# Changing an antibody Fv against a PIN domain protein

The target was a PIN domain-containing protein from the Microgenomates group. Its binding site consisted mostly of helices, with adjoining loops, and mixed charged side chains with tyrosines and small nonpolar patches.

Target sequence: MDRVVLDTDTLIDYSKGYAPWIDTAMQTGSIRPVLPTIVIAEFFASKTLDDPYEIEVADRTFALFDRQDLTEPIAKTLGGLLRHKTYPVGAGTADLIIAATALSLQAPLATRNTAHFRSIPGLAFFPKVLP

Starting antibody: VH: QVQLQESGPGLVKPSETLSLTCAVSGYSIRFNGAWGWIRQPPGKGLEWIGSIVNTIITSYNPSLKSRVTISVDTSKNQFSLKLSSVTAADTAVYYCAGGRGSGDTFENWGQGTLVTVSS VL: QSVLTQPPSVSAAPGQKVTISCSGSSSNIGRYEVSWYQQLPGTAPKRLIYDNNKRPSGIPDRFSGSKSGTSATLGITGLQTGDEADYYCGTYGKGKVMVFGGGTKLEIK

This is the structural model for those sequences.
């Protein structure tokens, strides 16, 4: 069972039903999705999460995945990206943390925007999400 | 592709409980999803009755909440509506609808079933 | 009265364009994405637009949606007689309840 790191847009797509491949892959055991906790922070930025029903739904959704905190090894990987400036112009901090998580875990990143990340050396991508 | 089909009695007596089942095919309802019931009285608009999200989290139309129960049978891949204490005002076409994702906005609809409340 | 307000009817000639408005509040359209549904006579509703402005596969690009503040708009260009139907907006609101507009009857004259 191979790990796949999810970015924020992929988690949002999953919550909306636009990434059914995640359910299929978990059911068959072909992949193990990993959710960086910075993705949780971005997801919780929506004002819809002021609603207790939305919080409960979100928490149940997160519970489906292995959550991955920004650990010291991942932080050191992030530091390397920053030191060598090997990331696209305009990349946000959350994107870099997500990429560093994928690199440190030696796992591909599932994203619908591979162009956003492709300048990062060593970063592999999970095949495109089916609509 | 996800397909939905309503089933249940077309005639219900006043004061009794209206009970409908929706069979889902092409997707397991135990996965991330939202599944709901919408009704439409003859010649009128759509009224959401309630939904169940990820098999357990329910929300109901506040005007109907005291009379509505929505439940899931994962072994049969079905979800159900019970509406108690019906009156003629509950006569409507009843649709089940839903789809993948906890935030679904009724991607898929059943064909609808008319339920008449009459003695 | 519907939480989301739509005009009761609109009409236009074949080939023309029409817009259908949907007015809500900060607790529904202001926070949640809007969907639009077409209901042809005698049929179940079909989702035309989701996430404010996205079309499901198979929906022609002459259908469009937009949202600004607490209002949403469905646009239909190149009107065809087969577009004669009832159109509903829908969204989530406070308490995670789903709300629909009252519906707009589109007449093609």
């Amino acid at each position: 069972m191979d790990r796949v790191v999810l970015d924020t847009d992929t988690l949002i797509d999953y919550s909306k039903g636009y990434a059914p491949w995640i359910d299929t892959a978990m059911q068959t055991g072909s992949i193990r999705p990993v959710l960086p906790t910075i993705v949780i922070a971005e997801f919780f930025a929506s004002k819809t999460l002021d609603d207790p029903y939305e919080i409960e739904v979100a928490d149940r959704t997160f519970a489906l995945f292995d959550r991955q905190d920004l650990t010291e090894p991942i932080a050191k990987t992030l530091g390397g990206l920053l030191r060598h400036k090997t990331y696209p112009v305009g990349a946000g901090t959350a994107d870099l943390i997500i990429a560093a998580t994928a690199l440190s875990l030696q796992a591909p990143l599932a994203t619908r925007n591979t162009a956003h990340f492709r300048s990062i050396p060593g970063l592999a991508f999970f095949p495109k999400v089916l609509p | 592709q996800v397909q939905l089909q309503e089933s249940g009695p077309g005639l219900v007596k006043p004061s009794e409980t209206l009970s409908l089942t929706c069979a889902v095919s092409g997707y397991s309802i135990r996965f991330n999803g939202a599944w709901g019931w919408i009704r439409q009285p003859p010649g009128k608009g759509l009224e959401w009755i309630g939904s169940i999200v990820n098999t357990i989290i329910t929300s109901y139309n506040p005007s109907l909440k005291s009379r509505v129960t929505i439940s899931v049978d994962t072994s049969k891949n079905q979800f159900s509506l019970k509406l108690s204490s019906v009156t003629a005002a509950d006569t409507a076409v009843y649709y089940c609808a839903g789809g993948r994702g906890s935030g679904d906005t009724f991607e898929n609809w059943g064909q609808g079933t008319l339920v008449t409340v009459s003695s | 009265q519907s939480v989301l307000t739509q005009p009761p009817s609109v009409s236009a000639a074949p080939g023309q364009k029409v817009t259908i408005s949907c007015s809500g509040s900060s607790s529904n359209i202001g926070r949640y994405e809007v969907s639009w549904y077409q209901q042809l006579p005698g049929t179940a509703p079909k989702r035309l637009i989701y996430d404010n402005n996205k079309r499901p596969s198979g929906i022609p690009d002459r259908f469009s949606g937009s949202k600004s503040g607490t209002s949403a708009t469905l646009g239909i260009t190149g009107l065809q007689t087969g577009d004669e139907a009832d159109y509903y907006c829908g969204t989530y609101g406070k308490g995670k309840v789903m709300v629909f507009g009252g519906g707009t009857k589109l007449e093609i004259k």

All structures and binding effects here were computed, not measured. Each round changed the best design so far, called the parent. Numbering is sequential along each chain rather than following an antibody scheme.

## Round 1: heavy-chain R100K, light-chain R31K and K96F

Heavy-chain Arg100 touched target Gly17 and Pro20, light-chain Arg31 hydrogen-bonded to target Lys47's backbone, and light-chain Lys96 lay against target Tyr53 and formed a salt bridge with Glu54. With R100K, R31K and K96F in place, the binder was predicted to fall far below the parent. No reliable pose emerged. Losing the salt bridge was a plausible cause, though not isolated.

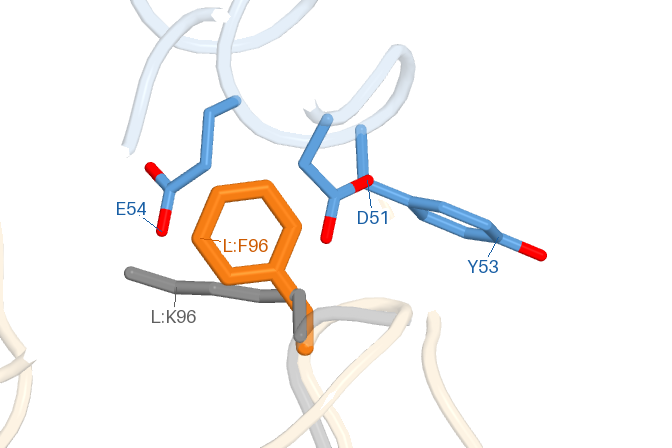
Light-chain K96F laid onto the parent's pose, with the old side chain gray, the new orange, and target Asp51, Tyr53 and Glu54 blue. Only one of the repeated predictions is pictured each time, with dashes for its possible hydrogen bonds; the description keeps to bonds found in a majority of the models.

## Round 2: heavy-chain I56R

Heavy-chain Ile56 rested against target Arg60. If I56R were made, binding would probably be about the same, so the parent stayed. The new arginine sat near Arg60's like charge, and two light-chain residues loosened their contact with target Glu54, apparently at little cost.

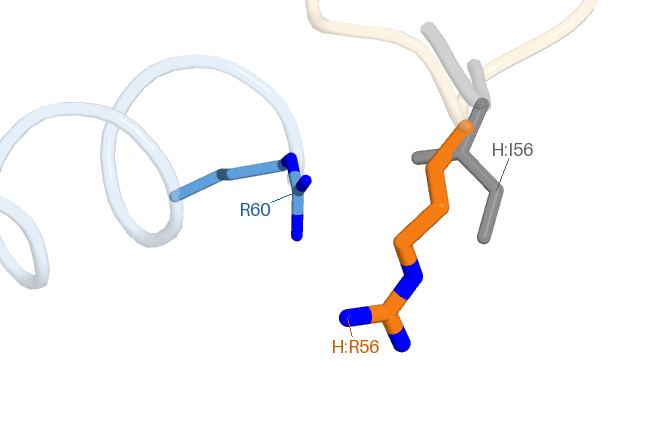
Heavy-chain I56R beside target Arg60.

## Round 3: heavy-chain I57R and S102G, light-chain E33S

Heavy-chain Ile57 touched target Glu56, Val57 and Arg60, heavy-chain Ser102 hydrogen-bonded to target Ser15, and light-chain Glu33 paired with target Lys16. Together, I57R, S102G and E33S impaired predicted binding and were dropped. The pose was uncertain, but losing a nonpolar contact, a hydroxyl or a salt bridge could each have mattered.

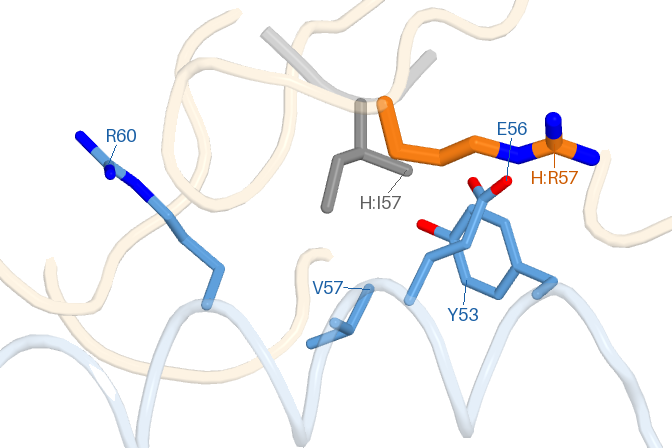
Heavy-chain I57R with target Tyr53, Glu56, Val57 and Arg60.

## Round 4: heavy-chain I57L

This change reshaped the heavy-chain isoleucine lying on target Glu56, Val57 and Arg60. With I57L in place, the binder was predicted to outperform the parent, and replaced it. Leucine kept those contacts and added packing and a backbone hydrogen bond with target Tyr53. Branching farther from the backbone probably suited this helical surface.

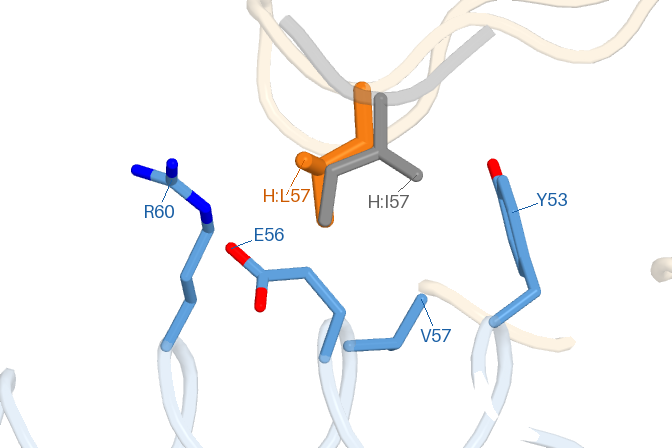
Heavy-chain I57L with target Tyr53, Glu56, Val57 and Arg60.

## Round 5: heavy-chain Y27W, F31N and S59I

Heavy-chain Tyr27 grazed target Asp23, heavy-chain Phe31 covered target Asp23 and Gln27, and heavy-chain Ser59 met target Tyr53. If Y27W, F31N and S59I were made, binding would be expected to suffer greatly, so the parent stayed. No dependable pose showed why; losing the phenyl ring or crowding Tyr53 may have contributed.

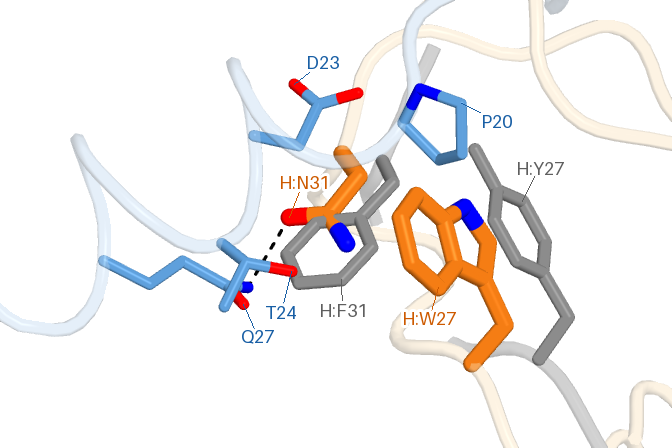
Heavy-chain F31N and Y27W with target Pro20, Asp23, Thr24 and Gln27.

## Round 6: heavy-chain L57Y and G101Y

Heavy-chain Leu57 sat among target Tyr53, Glu56, Val57 and Arg60, while heavy-chain Gly101 skimmed target Tyr14 through Gly17. L57Y with G101Y severely impaired predicted binding and was discarded. The binder could not be placed reliably, perhaps because one or both positions lacked room for a ring.

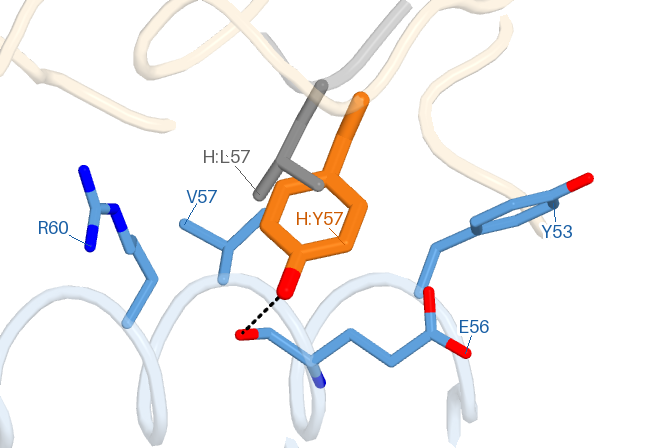
Heavy-chain L57Y with target Tyr53, Glu56, Val57 and Arg60.

## Round 7: heavy-chain I56R, light-chain K96R

Heavy-chain Ile56 touched target Arg60, and light-chain Lys96 engaged target Tyr53 and Glu54. With I56R and K96R in place, the binder was predicted to underperform the parent, which stayed. Heavy-chain Arg56 lay against Arg60, while light-chain Arg96 kept the salt bridge and reached target Val57. Losses elsewhere, including heavy-chain Gly103's backbone hydrogen bond with target Ser15, may have outweighed that gain.

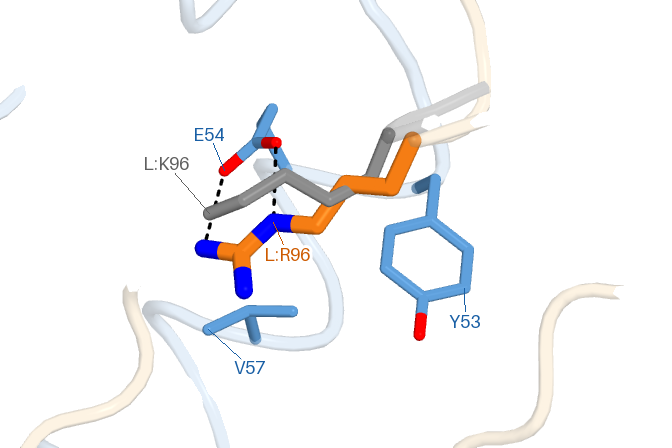
Light-chain K96R with target Tyr53, Glu54 and Val57.

## Round 8: heavy-chain R100K, light-chain R31K and K96R

Heavy-chain Arg100 touched target Gly17 and Pro20; light-chain Arg31 met target Lys47, Thr48 and Asp50; light-chain Lys96 met target Tyr53 and Glu54. If R100K, R31K and K96R were made, binding would be expected to improve, and all three were carried forward.

Heavy-chain Lys100 kept the same partners, and the light-chain salt bridges to target Asp50 and Glu54 survived. The contacts did not explain the gain. Still, the contrast with round 1, on a slightly different parent, suggested that light-chain position 96 needed its positive charge.

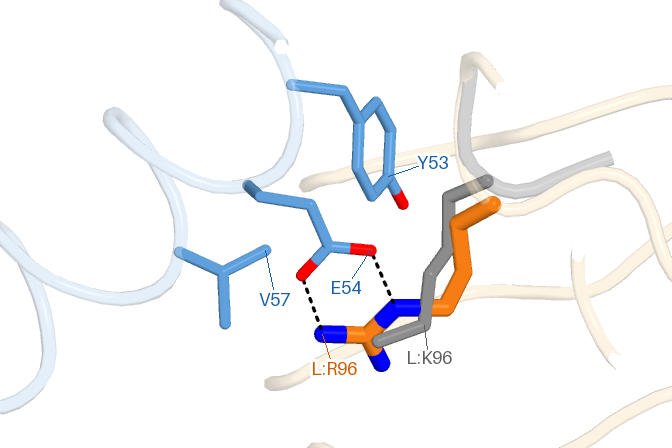
Light-chain K96R beside target Tyr53, Glu54 and Val57.

## Round 9: heavy-chain R30S and K100R

Heavy-chain Arg30 brushed target Gln27, and heavy-chain Lys100 lay on target Gly17 and Pro20. R30S with K100R made little difference to predicted binding, and neither was kept. The serine had no lasting contact, while the arginine still reached Pro20, suggesting that either long, basic side chain could serve there.

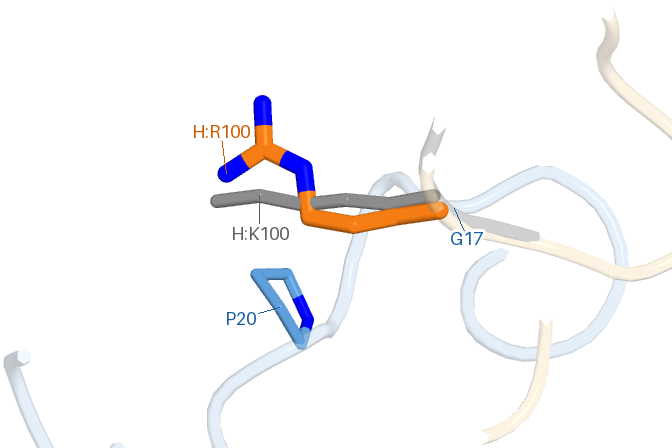
Heavy-chain K100R with target Gly17 and Pro20.

## Round 10: light-chain P56A

Light-chain Pro56 made no consistent contact with the target. With P56A in place, the binder was predicted to match the parent, which stayed. Alanine made none either, so this position probably lay outside the working interface.

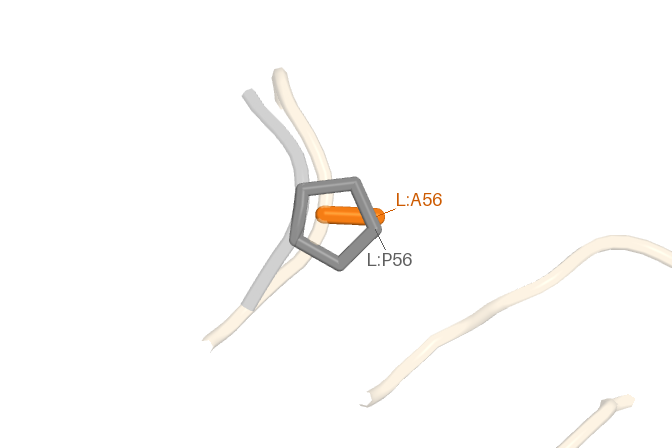
Light-chain P56A, with no target residue near enough to draw.

## Round 11: heavy-chain N32F

Heavy-chain Asn32 touched target Tyr14 and hydrogen-bonded to its backbone, while its own backbone bonded to target Asp23. If N32F were made, binding would be expected to weaken, so it was dropped. Phenylalanine touched target Tyr14, Ser15, Thr61 and Leu64, but those hydrogen bonds vanished, as did heavy-chain Gly103's bond with Ser15. Broader packing apparently could not replace polar anchoring.

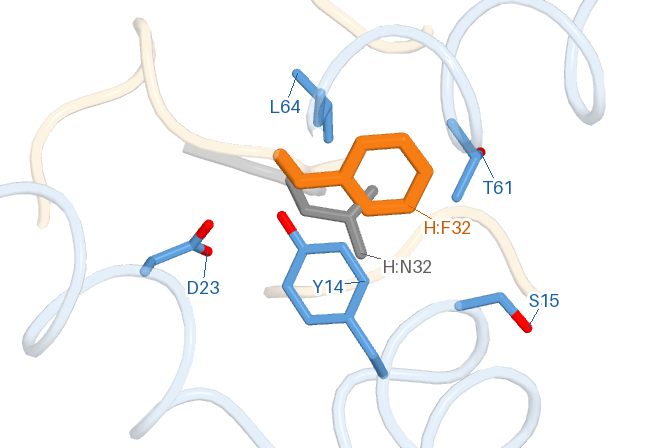
Heavy-chain N32F with target Tyr14, Ser15, Asp23, Thr61 and Leu64.

## Round 12: heavy-chain N32F and K100I

Heavy-chain Asn32 bonded to target Tyr14 and Asp23, and heavy-chain Lys100 rested on target Gly17 and Pro20. N32F with K100I greatly impaired predicted binding, and the parent stayed. The ring packed only against target Thr61 and Leu64, and isoleucine scarcely reached the target. Compared with round 11, K100I seemed to add harm, perhaps through lost length or charge.

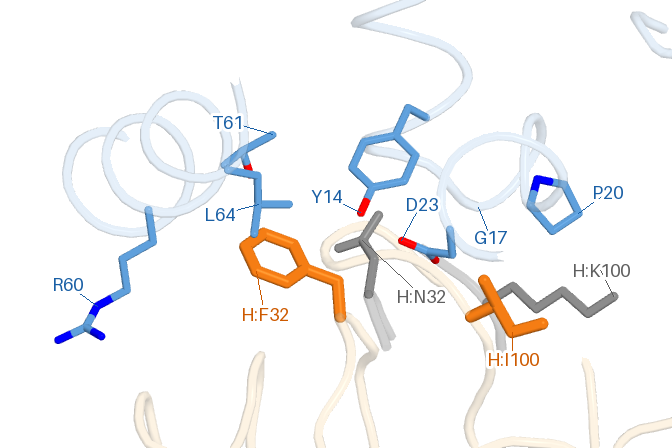
Heavy-chain N32F and K100I with target residues including Tyr14, Gly17, Pro20, Thr61 and Leu64.

## Round 13: heavy-chain N54L and I56R

Heavy-chain Asn54 grazed target Thr61, and heavy-chain Ile56 leaned on target Arg60. With N54L and I56R in place, the binder was predicted to outperform the parent, and both were carried forward.

Leucine lightly touched target Val57, Arg60 and Thr61, arginine packed against Arg60 despite their like charges, and light-chain Tyr32 regained packing with target Glu54. Since I56R had not helped earlier parents, the nonpolar leucine or the pairing may have been responsible, but N54L was never tried alone.

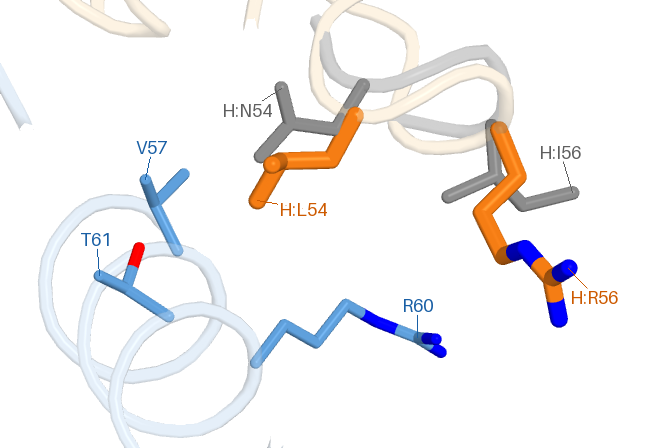
Heavy-chain I56R and N54L with target Val57, Arg60 and Thr61.

## Round 14: heavy-chain N32F

In the new parent, heavy-chain Asn32 still engaged target Tyr14 and Asp23. If N32F were made here, binding would be expected to fall sharply, so asparagine stayed. Phenylalanine packed as in round 11 and kept the backbone bond to Asp23. The Tyr14 hydrogen bond and heavy-chain Gly103's bond with target Ser15 disappeared again, making these the likelier losses to matter.

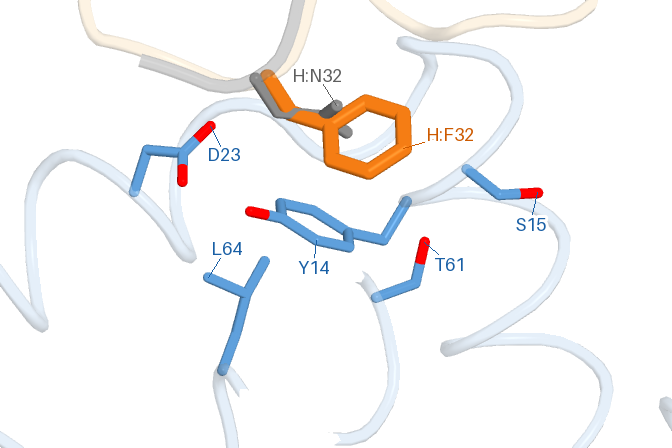
Heavy-chain N32F among target Tyr14, Ser15, Asp23, Thr61 and Leu64.

## Round 15: heavy-chain G103L, light-chain G95E

Through their backbones, heavy-chain Gly103 hydrogen-bonded to target Ser15 and light-chain Gly95 to target Asp51. G103L with G95E left predicted binding about unchanged, and neither was kept. Both bonds survived. Leucine's added packing against target Ser15 and Lys16 may have offset the lost salt bridge between light-chain Lys31 and target Asp50.

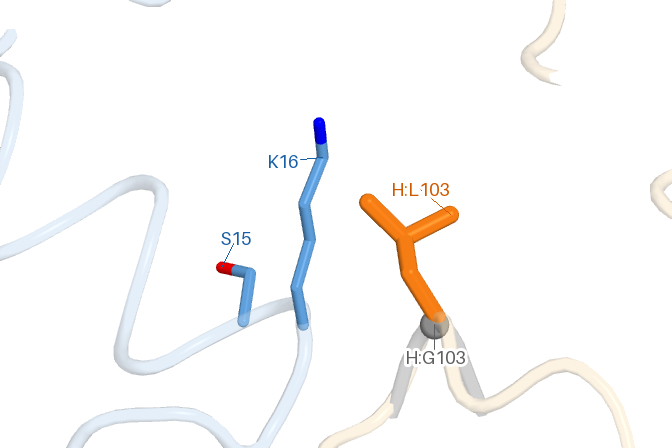
Heavy-chain G103L with target Ser15 and Lys16.

## Round 16: heavy-chain R30I and S102D, light-chain R96Q

Heavy-chain Arg30 brushed target Gln27, heavy-chain Ser102 bonded to target Ser15's backbone, and light-chain Arg96 engaged target Tyr53, Glu54 and Val57. With R30I, S102D and R96Q in place, the binder was predicted to trail far behind the parent and was discarded. Its pose was unresolved. As in round 1, removing the charge facing Glu54 was one suspect.

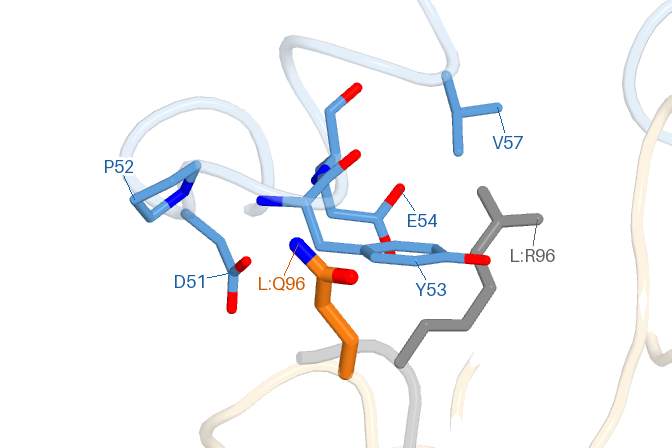
Light-chain R96Q laid onto the parent's pose, near target residues including Tyr53, Glu54 and Val57.

## Round 17: heavy-chain F31Y, light-chain G95F

Heavy-chain Phe31 covered target Asp23 and Gln27, and light-chain Gly95's backbone bonded to target Asp51. If F31Y and G95F were made, binding would be expected to weaken greatly, so the parent stayed. Both positions kept their contacts. Light-chain Lys31 lost its salt bridge to target Asp50, but round 15 had tolerated that, leaving this drop largely unexplained.

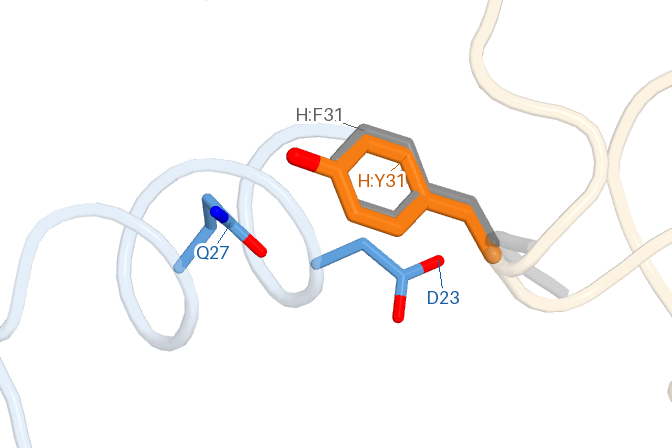
Heavy-chain F31Y with target Asp23 and Gln27.

## What the predictions favored

The best design came from round 13 and was predicted to bind far better than the start. It carried heavy-chain N54L, I56R, I57L and R100K, with light-chain R31K and K96R.

Final antibody: VH: QVQLQESGPGLVKPSETLSLTCAVSGYSIRFNGAWGWIRQPPGKGLEWIGSIVLTRLTSYNPSLKSRVTISVDTSKNQFSLKLSSVTAADTAVYYCAGGKGSGDTFENWGQGTLVTVSS VL: QSVLTQPPSVSAAPGQKVTISCSGSSSNIGKYEVSWYQQLPGTAPKRLIYDNNKRPSGIPDRFSGSKSGTSATLGITGLQTGDEADYYCGTYGKGRVMVFGGGTKLEIK

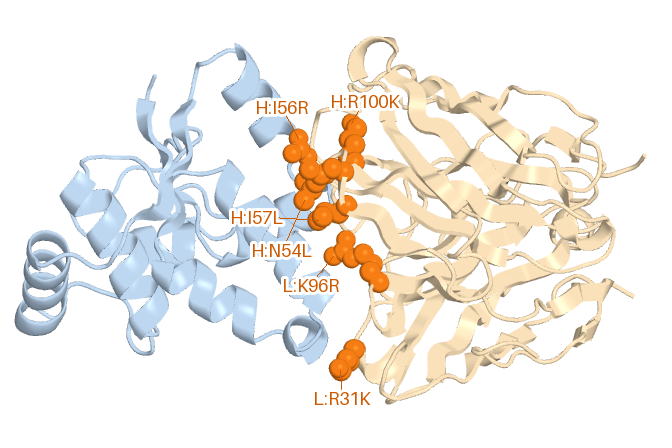
The final complex, with the target pale blue, the binder pale orange and side chains differing from the start as orange spheres.

On the heavy chain, the predictions favored Leu57 against the target helix spanning Tyr53 to Arg60, the only gain traced to a single change. They also favored Leu54 and Arg56 together, small polar Asn32 against target Tyr14, and lysine or arginine at position 100 over target Pro20. Heavy-chain Phe31 covered target Asp23 and Gln27, while the backbones of heavy-chain Ser102 and Gly103 held target Ser15.

On the light chain, the favored design matched charges: Lys31 and Arg96 faced target Asp50 and Glu54, while light-chain Glu33 and Asp51 faced target Lys16. Light-chain Tyr32 lay against target Thr48 and Glu54, and light-chain Tyr50 against target Tyr18.

The clearest thing to avoid was phenylalanine at heavy-chain position 32. Less directly, combined changes argued against an uncharged light-chain position 96, arginine or tyrosine at heavy-chain position 57, isoleucine at heavy-chain position 100, and replacing heavy-chain Phe31. Overall, the predictions favored modest reshaping that preserved salt bridges and hydrogen bonds to the target's backbone.